# Reading a minibinder's interface with acylphosphatase

This site on acylphosphatase posed a mixed chemical problem. A glycine-containing loop with exposed backbone lay beside arginines, glutamates and isoleucines, so a binder had to accommodate hydrogen-bonding groups, both kinds of charge and nonpolar surface within a small area.

The target sequence: MEVAVQGERKAMLVRISGRVQGVSFRIWTREEAEQLGLSGWVRNEADGSVKALIAGSEAAVSKMLARLWQGPPGASVSGVVSESADPSQASNGFRITG

The starting design, a helical minibinder of 80 residues: MVFRELKRLFPGLPLPERMRRDVEAGRVTPRLLEDMAVLLDDMDIVAAAVEREGSAATRRRFRRLRRRFRRDYERERRRA

The predicted pose of the binder on its target:
């Protein structure tokens, strides 16, 4: 078993597009992020997209990005666009902010 | 109970399994209350589509379910 003790925290600001509101996307996102040990937040945006900050090990962030393409059963994800963010913007835990 | 009816009538509004288990076990936690509030917000989004595209019966059924869920949420929030 390999321990990734020296892995730098990575953070990504992510915009998820599609039919992603009204389908429990935010609750699902928090559950997946918690499972992967990620910190950050998720919220609905006025334009119909979902925005999230995800922070943690590079491996966990990569896995989360892949999961966001799938989403919960009721969602239809058409885009996942991410950019690097400052890990210090994520406090402890993963929260639904809006 | 309300969660099962929501899943059957409105499959595009999936109910998180953890939330269902907490309700069935009678575990009213801050996490459950937060999740109920988020689901109510999601139901508002679904309501717009139901009003545009639903049959009269579906619209009435969804309105009733949403009122029941909000009532249950408010009751549990006050008890917490």
């Amino acid at each position: 078993m390999e321990v990734a003790v020296q892995g730098e925290r990575k953070a990504m600001l992510v915009r998820i597009s599609g039919r992603v509101q009204g389908v429990s996307f935010r609750i699902w996102t928090r559950e997946e992020a918690e499972q992967l040990g990620l910190s950050g937040w998720v919220r609905n945006e006025a334009d119909g997209s979902v925005k999230a900050l995800i922070a943690g090990s590079e491996a966990a962030v990569s896995k989360m990005l892949a999961r966001l393409w799938q989403g919960p059963p009721g969602a239809s994800v058409s885009g996942v666009v991410s950019e690097s963010a400052d890990p210090s913007q994520a406090s402890n835990g993963f929260r639904i902010t809006g | 109970m309300v969660f099962r009816e929501l899943k059957r009538l409105f499959p595009g509004l999936p109910l998180p399994e953890r939330m269902r288990r907490d309700v069935e076990a009678g575990r009213v936690t801050p996490r459950l209350l937060e999740d109920m509030a988020v689901l109510l917000d999601d139901m508002d989004i679904v309501a717009a589509a139901v009003e545009r595209e639903g049959s009269a019966a579906t619209r009435r059924r969804f309105r009733r379910l949403r009122r029941r869920f909000r009532r249950d949420y408010e009751r549990e929030r006050r008890r917490a």

Nothing was measured in a lab: the structures and the outcomes were all computed predictions. Each step made one or more substitutions in the best design so far, called the baseline.

## Around the target's glycine loop

Step 1 changed binder Gly12 to Asn. The glycine, in helix 2, had only grazed target Gly22, Val23 and Gly74. With Asn12 in place, the target was predicted to be engaged about as well as by the baseline, which stayed unchanged. The asparagine still brushed Val23 and Gly74, apparently finding room but no useful partner.

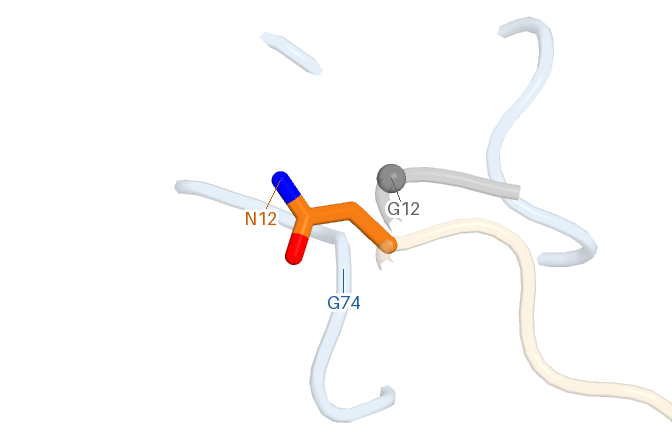
Binder Gly12 to Asn near target Gly74, with the old side chain in gray, the new one in orange and target residues in blue. Each close-up shows one of several predicted models, with close polar atoms joined by dashes; the description keeps to bonds found in a majority of the models.

Step 2 changed binder Asp42 to Gln. From helix 3, the aspartate had rested against target Gly22, hydrogen-bonded to the backbone of Ser24 and formed a salt bridge with Arg26. The computed effect on binding was strongly unfavorable, and the substitution was dropped. The variant could not be placed reliably on the target. Glutamine, longer and uncharged, probably could not serve both the backbone and the arginine.

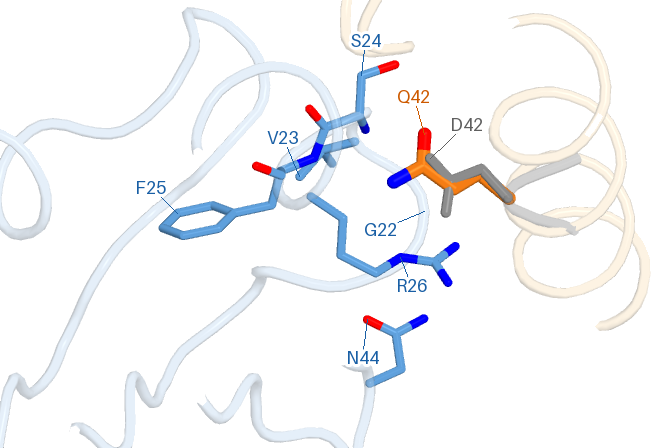
Binder Asp42 to Gln, laid onto the earlier pose, with target Gly22 through Arg26 and Asn44.

Step 3 combined binder Gly12 to Leu, Leu13 to Thr and Asp42 to Thr. Gly12 and Asp42 had the contacts just described, while Leu13 had skimmed target Gly22 and Ser24. The variant's modelled grip was far looser, and it was discarded. Thr42 kept only the Gly22 contact, Thr13 grazed Ser24, and Leu12 found no consistent partner. Binder Pro14 also lost target Val23, and binder Asp35 left target Ile27 and Glu31. Losing the polar bonds of Asp42 was a plausible cause, though the substitutions were not separated.

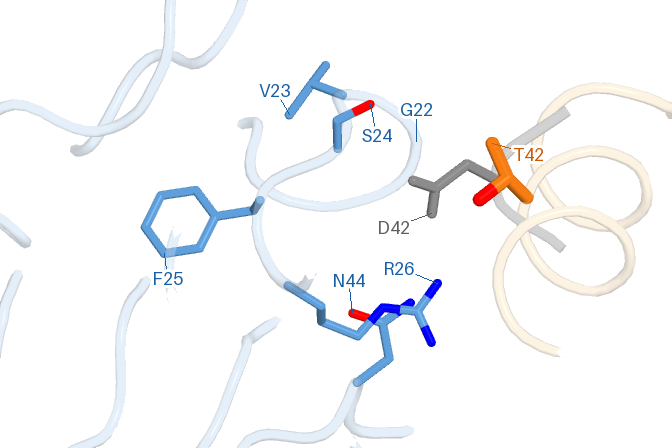
Binder Asp42 to Thr, with target Gly22 through Arg26 and Asn44.

## Facing the target's Arg30 and Arg26

Step 4 changed binder Asp35 to Asn. This helix 3 aspartate had lain against target Ile27 and paired with Arg30, but had also sat near the negative charge of target Glu31. The prediction suggested a more potent binder, and the variant became the baseline.

Asn35 kept the Ile27 contact and hydrogen-bonded to Arg30. In this pose, a neutral amide may have relieved repulsion while still satisfying the arginine. Other contacts moved too and may have contributed: binder Phe10 reached target Gly22, binder Pro14 traded target Val23 and Ser24 for Ile27 and Glu31, and binder Pro16 left Ile27.

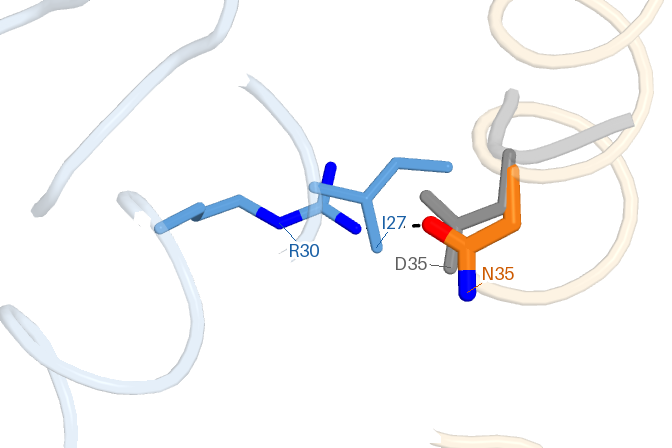
Binder Asp35 to Asn, with target Ile27 and Arg30.

Step 5 changed binder Asp42 to Asn, the same chemical exchange at the residue holding target Gly22, Ser24 and Arg26. Versus the baseline, the variant was predicted to bind far worse and was set aside. No dependable bound arrangement emerged. Since asparagine is nearly the size of aspartate, the result pointed to a need for the charged carboxylate itself.

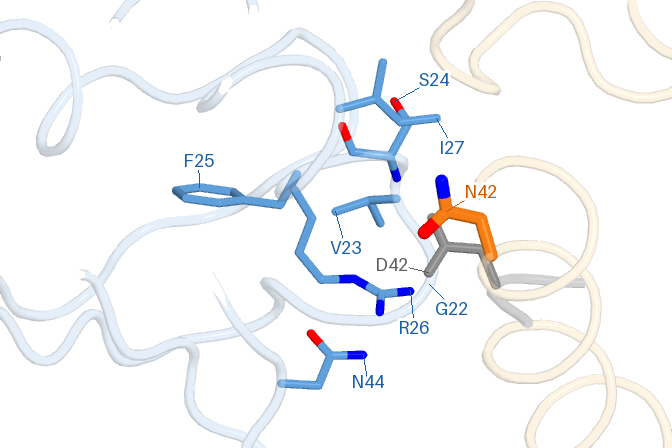
Binder Asp42 to Asn, laid onto the earlier pose, with target Gly22 through Ile27 and Asn44.

Step 6 tried binder Asp42 to Gln again, now alongside Asn35, with the aspartate starting from the same contacts. With Gln42 in place, the modelled target was engaged far less well, so Asp42 stayed. Again the binder had no trustworthy placement, suggesting that the gain at position 35 could not make up for the missing carboxylate.

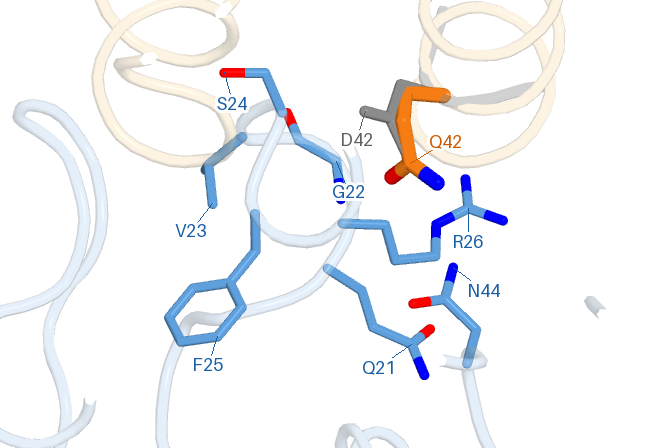
Binder Asp42 to Gln, laid onto the earlier pose, with target Gln21 through Arg26 and Asn44.

## The helices behind the interface

Step 7 changed binder Phe3 to Arg and Lys7 to Leu in helix 1, together with Asp22 to Leu in helix 2. None of the old residues had touched the target consistently. The predicted effect on binding was strongly favorable, and all three substitutions entered the baseline.

The new side chains made no lasting target contact either, but the pose shifted. The backbone of binder Leu9 hydrogen-bonded to target Arg19, and binder Pro11 settled against Arg19 and Val23, while the contacts that Phe10 and Pro14 had gained in step 4 disappeared. Altered packing between the binder's helices may have repositioned this segment, although no single substitution could be credited.

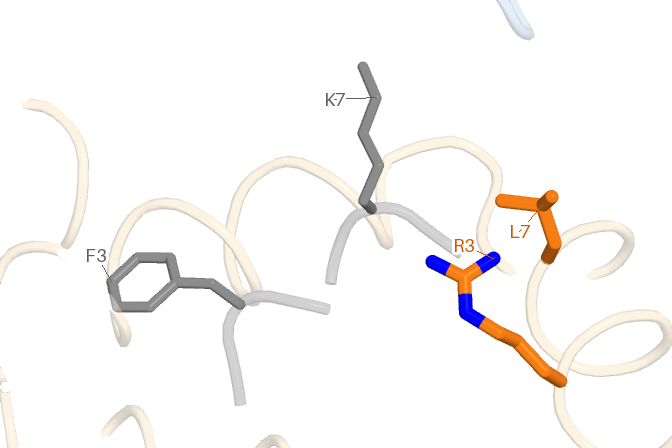
Binder Phe3 to Arg and Lys7 to Leu, with the old binder laid onto the new pose and no target residue close enough to draw.

## Beside Arg26 and along the rim

Step 8 changed binder Asp41 to Leu, replacing a helix 3 residue that had formed another salt bridge with target Arg26. The variant's computed grip was looser than before, and Asp41 was retained. Leucine made only glancing contact with the arginine, probably leaving that charged group short of a polar partner.

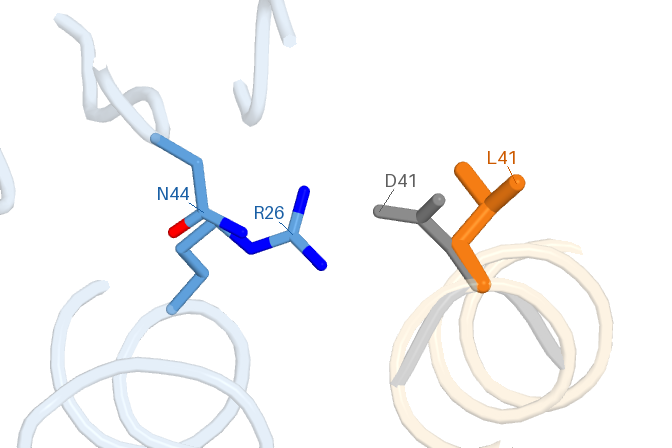
Binder Asp41 to Leu, with target Arg26 and Asn44.

Step 9 changed binder Pro16 to Leu in helix 2, where the proline no longer had a regular target contact. The substitution was predicted to make the binder more potent, and it was carried forward. Leu16 also stayed off the target, so contacts did not explain the gain. Proline lacks the backbone hydrogen used in helical hydrogen bonds, and leucine may have steadied the helix.

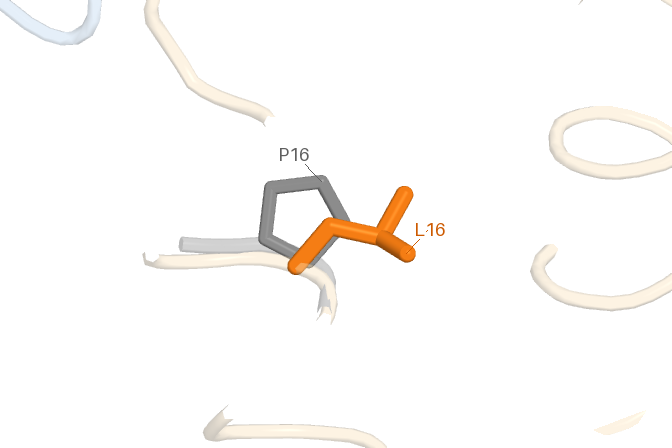
Binder Pro16 to Leu, with no target residue close enough to draw.

Step 10 combined binder Arg8 to Glu, Glu34 to Asp and Asp41 to Thr. In this baseline, the backbone of Arg8 had hydrogen-bonded to target Arg19, while the two acids had paired with target Arg30 and Arg26, respectively. Versus the baseline, the variant was expected to bind about equally well, and it was not adopted.

Glu8 kept the backbone bond, Asp34 kept the salt bridge, and Thr41 hydrogen-bonded to Arg26. Read beside step 8, this suggested that a polar group could suffice at position 41, although effects within the trio might have cancelled.

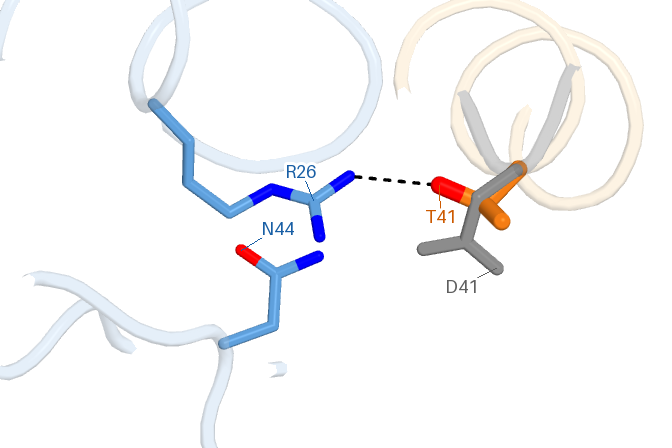
Binder Asp41 to Thr, with target Arg26 and Asn44.

## Surfaces around the target's Ile27 and Gly22

Step 11 changed binder Leu15 to Asp, Ile45 to Asp and Ser55 to Asp. Leu15 had leaned on target Ile27, Ile45 had covered target Gln21 and Gly22, and Ser55 had sat in a loop without a steady partner. With these aspartates in place, predicted engagement was worse, and the baseline stood. Asp15 instead hydrogen-bonded to target Ser24 and Asp45 to target Asn44, while Asp55 remained unengaged. The new bonds may not have repaid the lost packing and the cost of stripping water from charged groups.

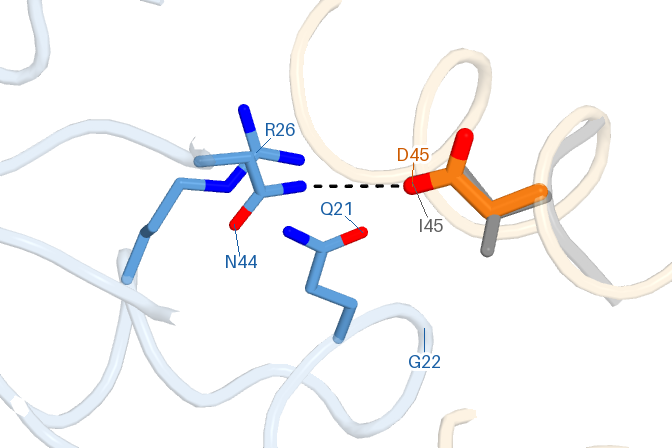
Binder Ile45 to Asp, with target Gln21, Gly22, Arg26 and Asn44.

Step 12 changed binder Leu15 to Gly, removing the side chain that met target Ile27. The computed effect on binding was essentially null, and Leu15 stayed. Glycine made no persistent contact, so that packing seemed dispensable. The decline in step 11 therefore more likely involved the added charges or position 45.

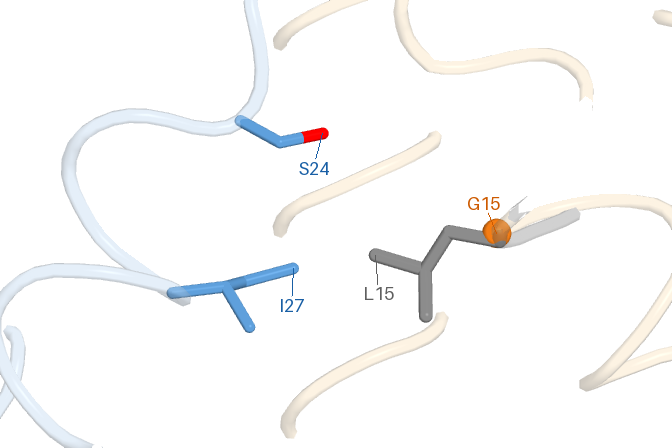
Binder Leu15 to Gly, with target Ser24 and Ile27.

Step 13 changed binder Gly12 to Leu on its own. By then, the glycine only brushed target Ser24. The variant's predicted grip was looser, and the glycine was kept. Leu12 pressed against target Val23 and Ser24, but binder Arg8 lost its backbone bond to target Arg19, and binder Pro11 lost Arg19 and Val23. The bulky side chain probably displaced its neighbors, whereas the polar asparagine had been accommodated in the starting pose.

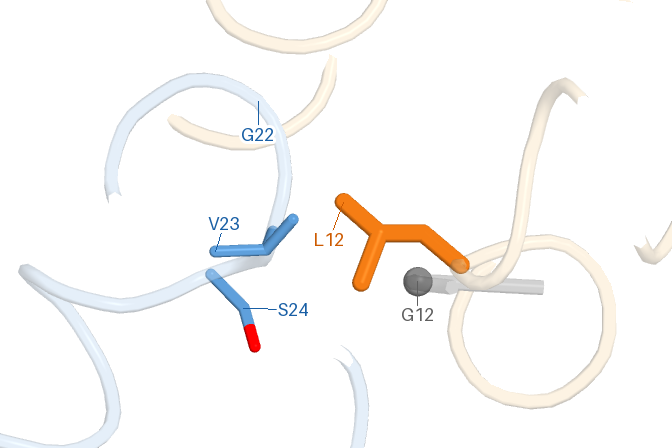
Binder Gly12 to Leu, with target Gly22, Val23 and Ser24.

## Helix 2 and the contact face of helix 3

Step 14 changed binder Arg18 to Glu, reversing a helix 2 charge that had no stable target contact. The modelled binder appeared about as potent as the baseline, which was retained. Glu18 found no partner either, which probably explained why its charge mattered little.

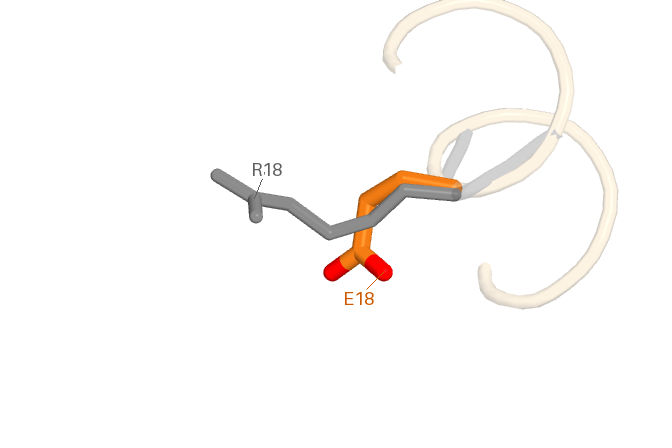
Binder Arg18 to Glu, with no target residue close enough to draw.

Step 15 changed binder Asn35 to Asp, undoing step 4. The asparagine had touched target Ile27 and hydrogen-bonded to Arg30. Versus the baseline, the variant was predicted to bind about equally well, and Asn35 remained.

Asp35 kept Ile27 and formed a salt bridge with Arg30, while binder Glu34 lost its own bridge to that arginine. This time no close approach to target Glu31 appeared. The earlier advantage of asparagine thus seemed to depend on surroundings that had since changed.

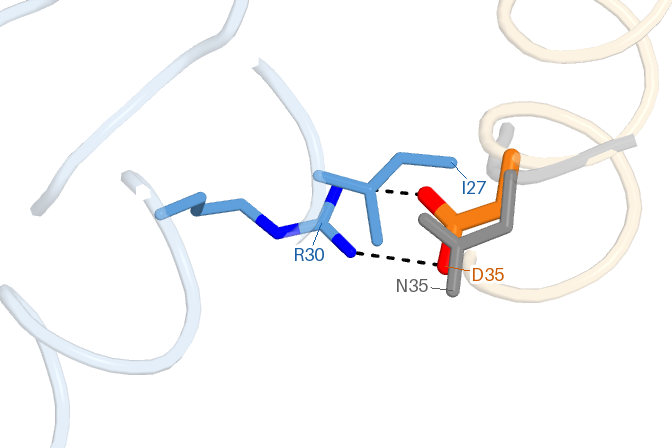
Binder Asn35 to Asp, with target Ile27 and Arg30.

Step 16 changed binder Leu22 to Ala, trimming a residue from step 7 that had made no sustained target contact. With Ala22 in place, computed engagement was about the same, and Leu22 stayed. Alanine was likewise out of contact. The gain in step 7 apparently did not require leucine's bulk here, though removing the original aspartate might still have mattered.

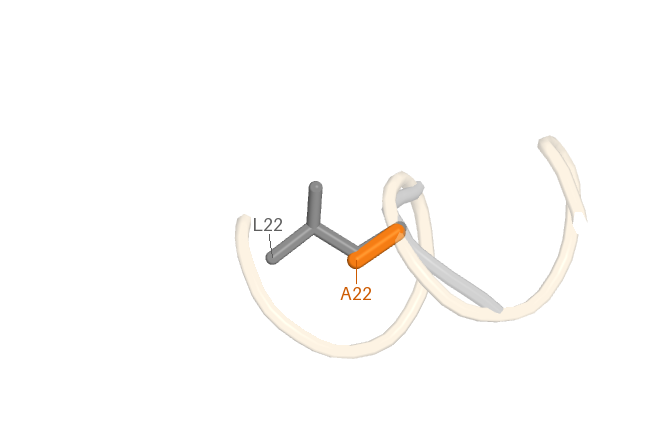
Binder Leu22 to Ala, with no target residue close enough to draw.

Step 17 changed binder Ile45 to Thr, where isoleucine had rested on target Gln21 and Gly22. The predicted effect on binding was roughly neutral, leaving the baseline unchanged. Threonine kept both contacts, probably because it branches close to the backbone as isoleucine does.

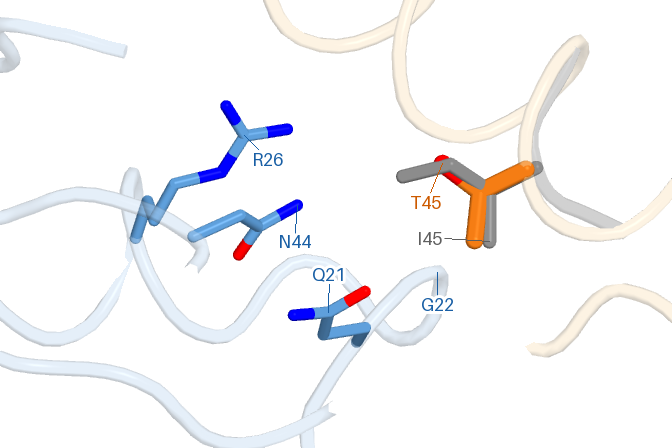
Binder Ile45 to Thr, with target Gln21, Gly22, Arg26 and Asn44.

## The interface as a whole

The best design carried Phe3 to Arg, Lys7 to Leu, Pro16 to Leu, Asp22 to Leu and Asp35 to Asn. It was predicted to bind far better than the start, with a confidently modelled interface.

Its sequence: MVRRELLRLFPGLPLLERMRRLVEAGRVTPRLLENMAVLLDDMDIVAAAVEREGSAATRRRFRRLRRRFRRDYERERRRA

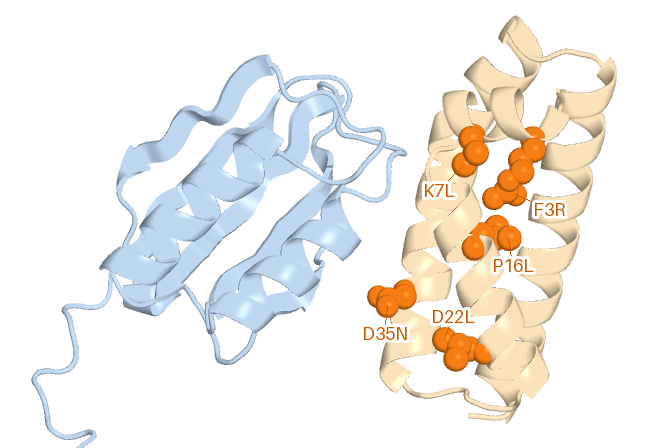
The final complex, with the target in pale blue, the binder in pale orange and side chains that differ from the start as orange spheres.

Above all, the predictions favored aspartate at binder position 42, meeting target Gly22, the Ser24 backbone and Arg26. Nearby, they favored a polar partner for Arg26 at position 41 and accepted isoleucine or threonine at 45. Position 35 suited asparagine against target Ile27 and Arg30, with aspartate comparable in the later design.

Binder Glu34 also paired with Arg30, and aspartate preserved that bridge. Binder Arg31 paired with target Glu34, binder Val38 covered target Ile27 and Ile96, and binder Val46 met target Gly22, though these three were never varied. At the rim, the binder's Arg8 backbone and Pro11 held target Arg19, and substitutions outside the contact surface appeared to support the whole arrangement.

The predictions disfavored neutral replacements for binder Asp42, leucine at 41 or 12, and aspartates introduced together at 15, 45 and 55.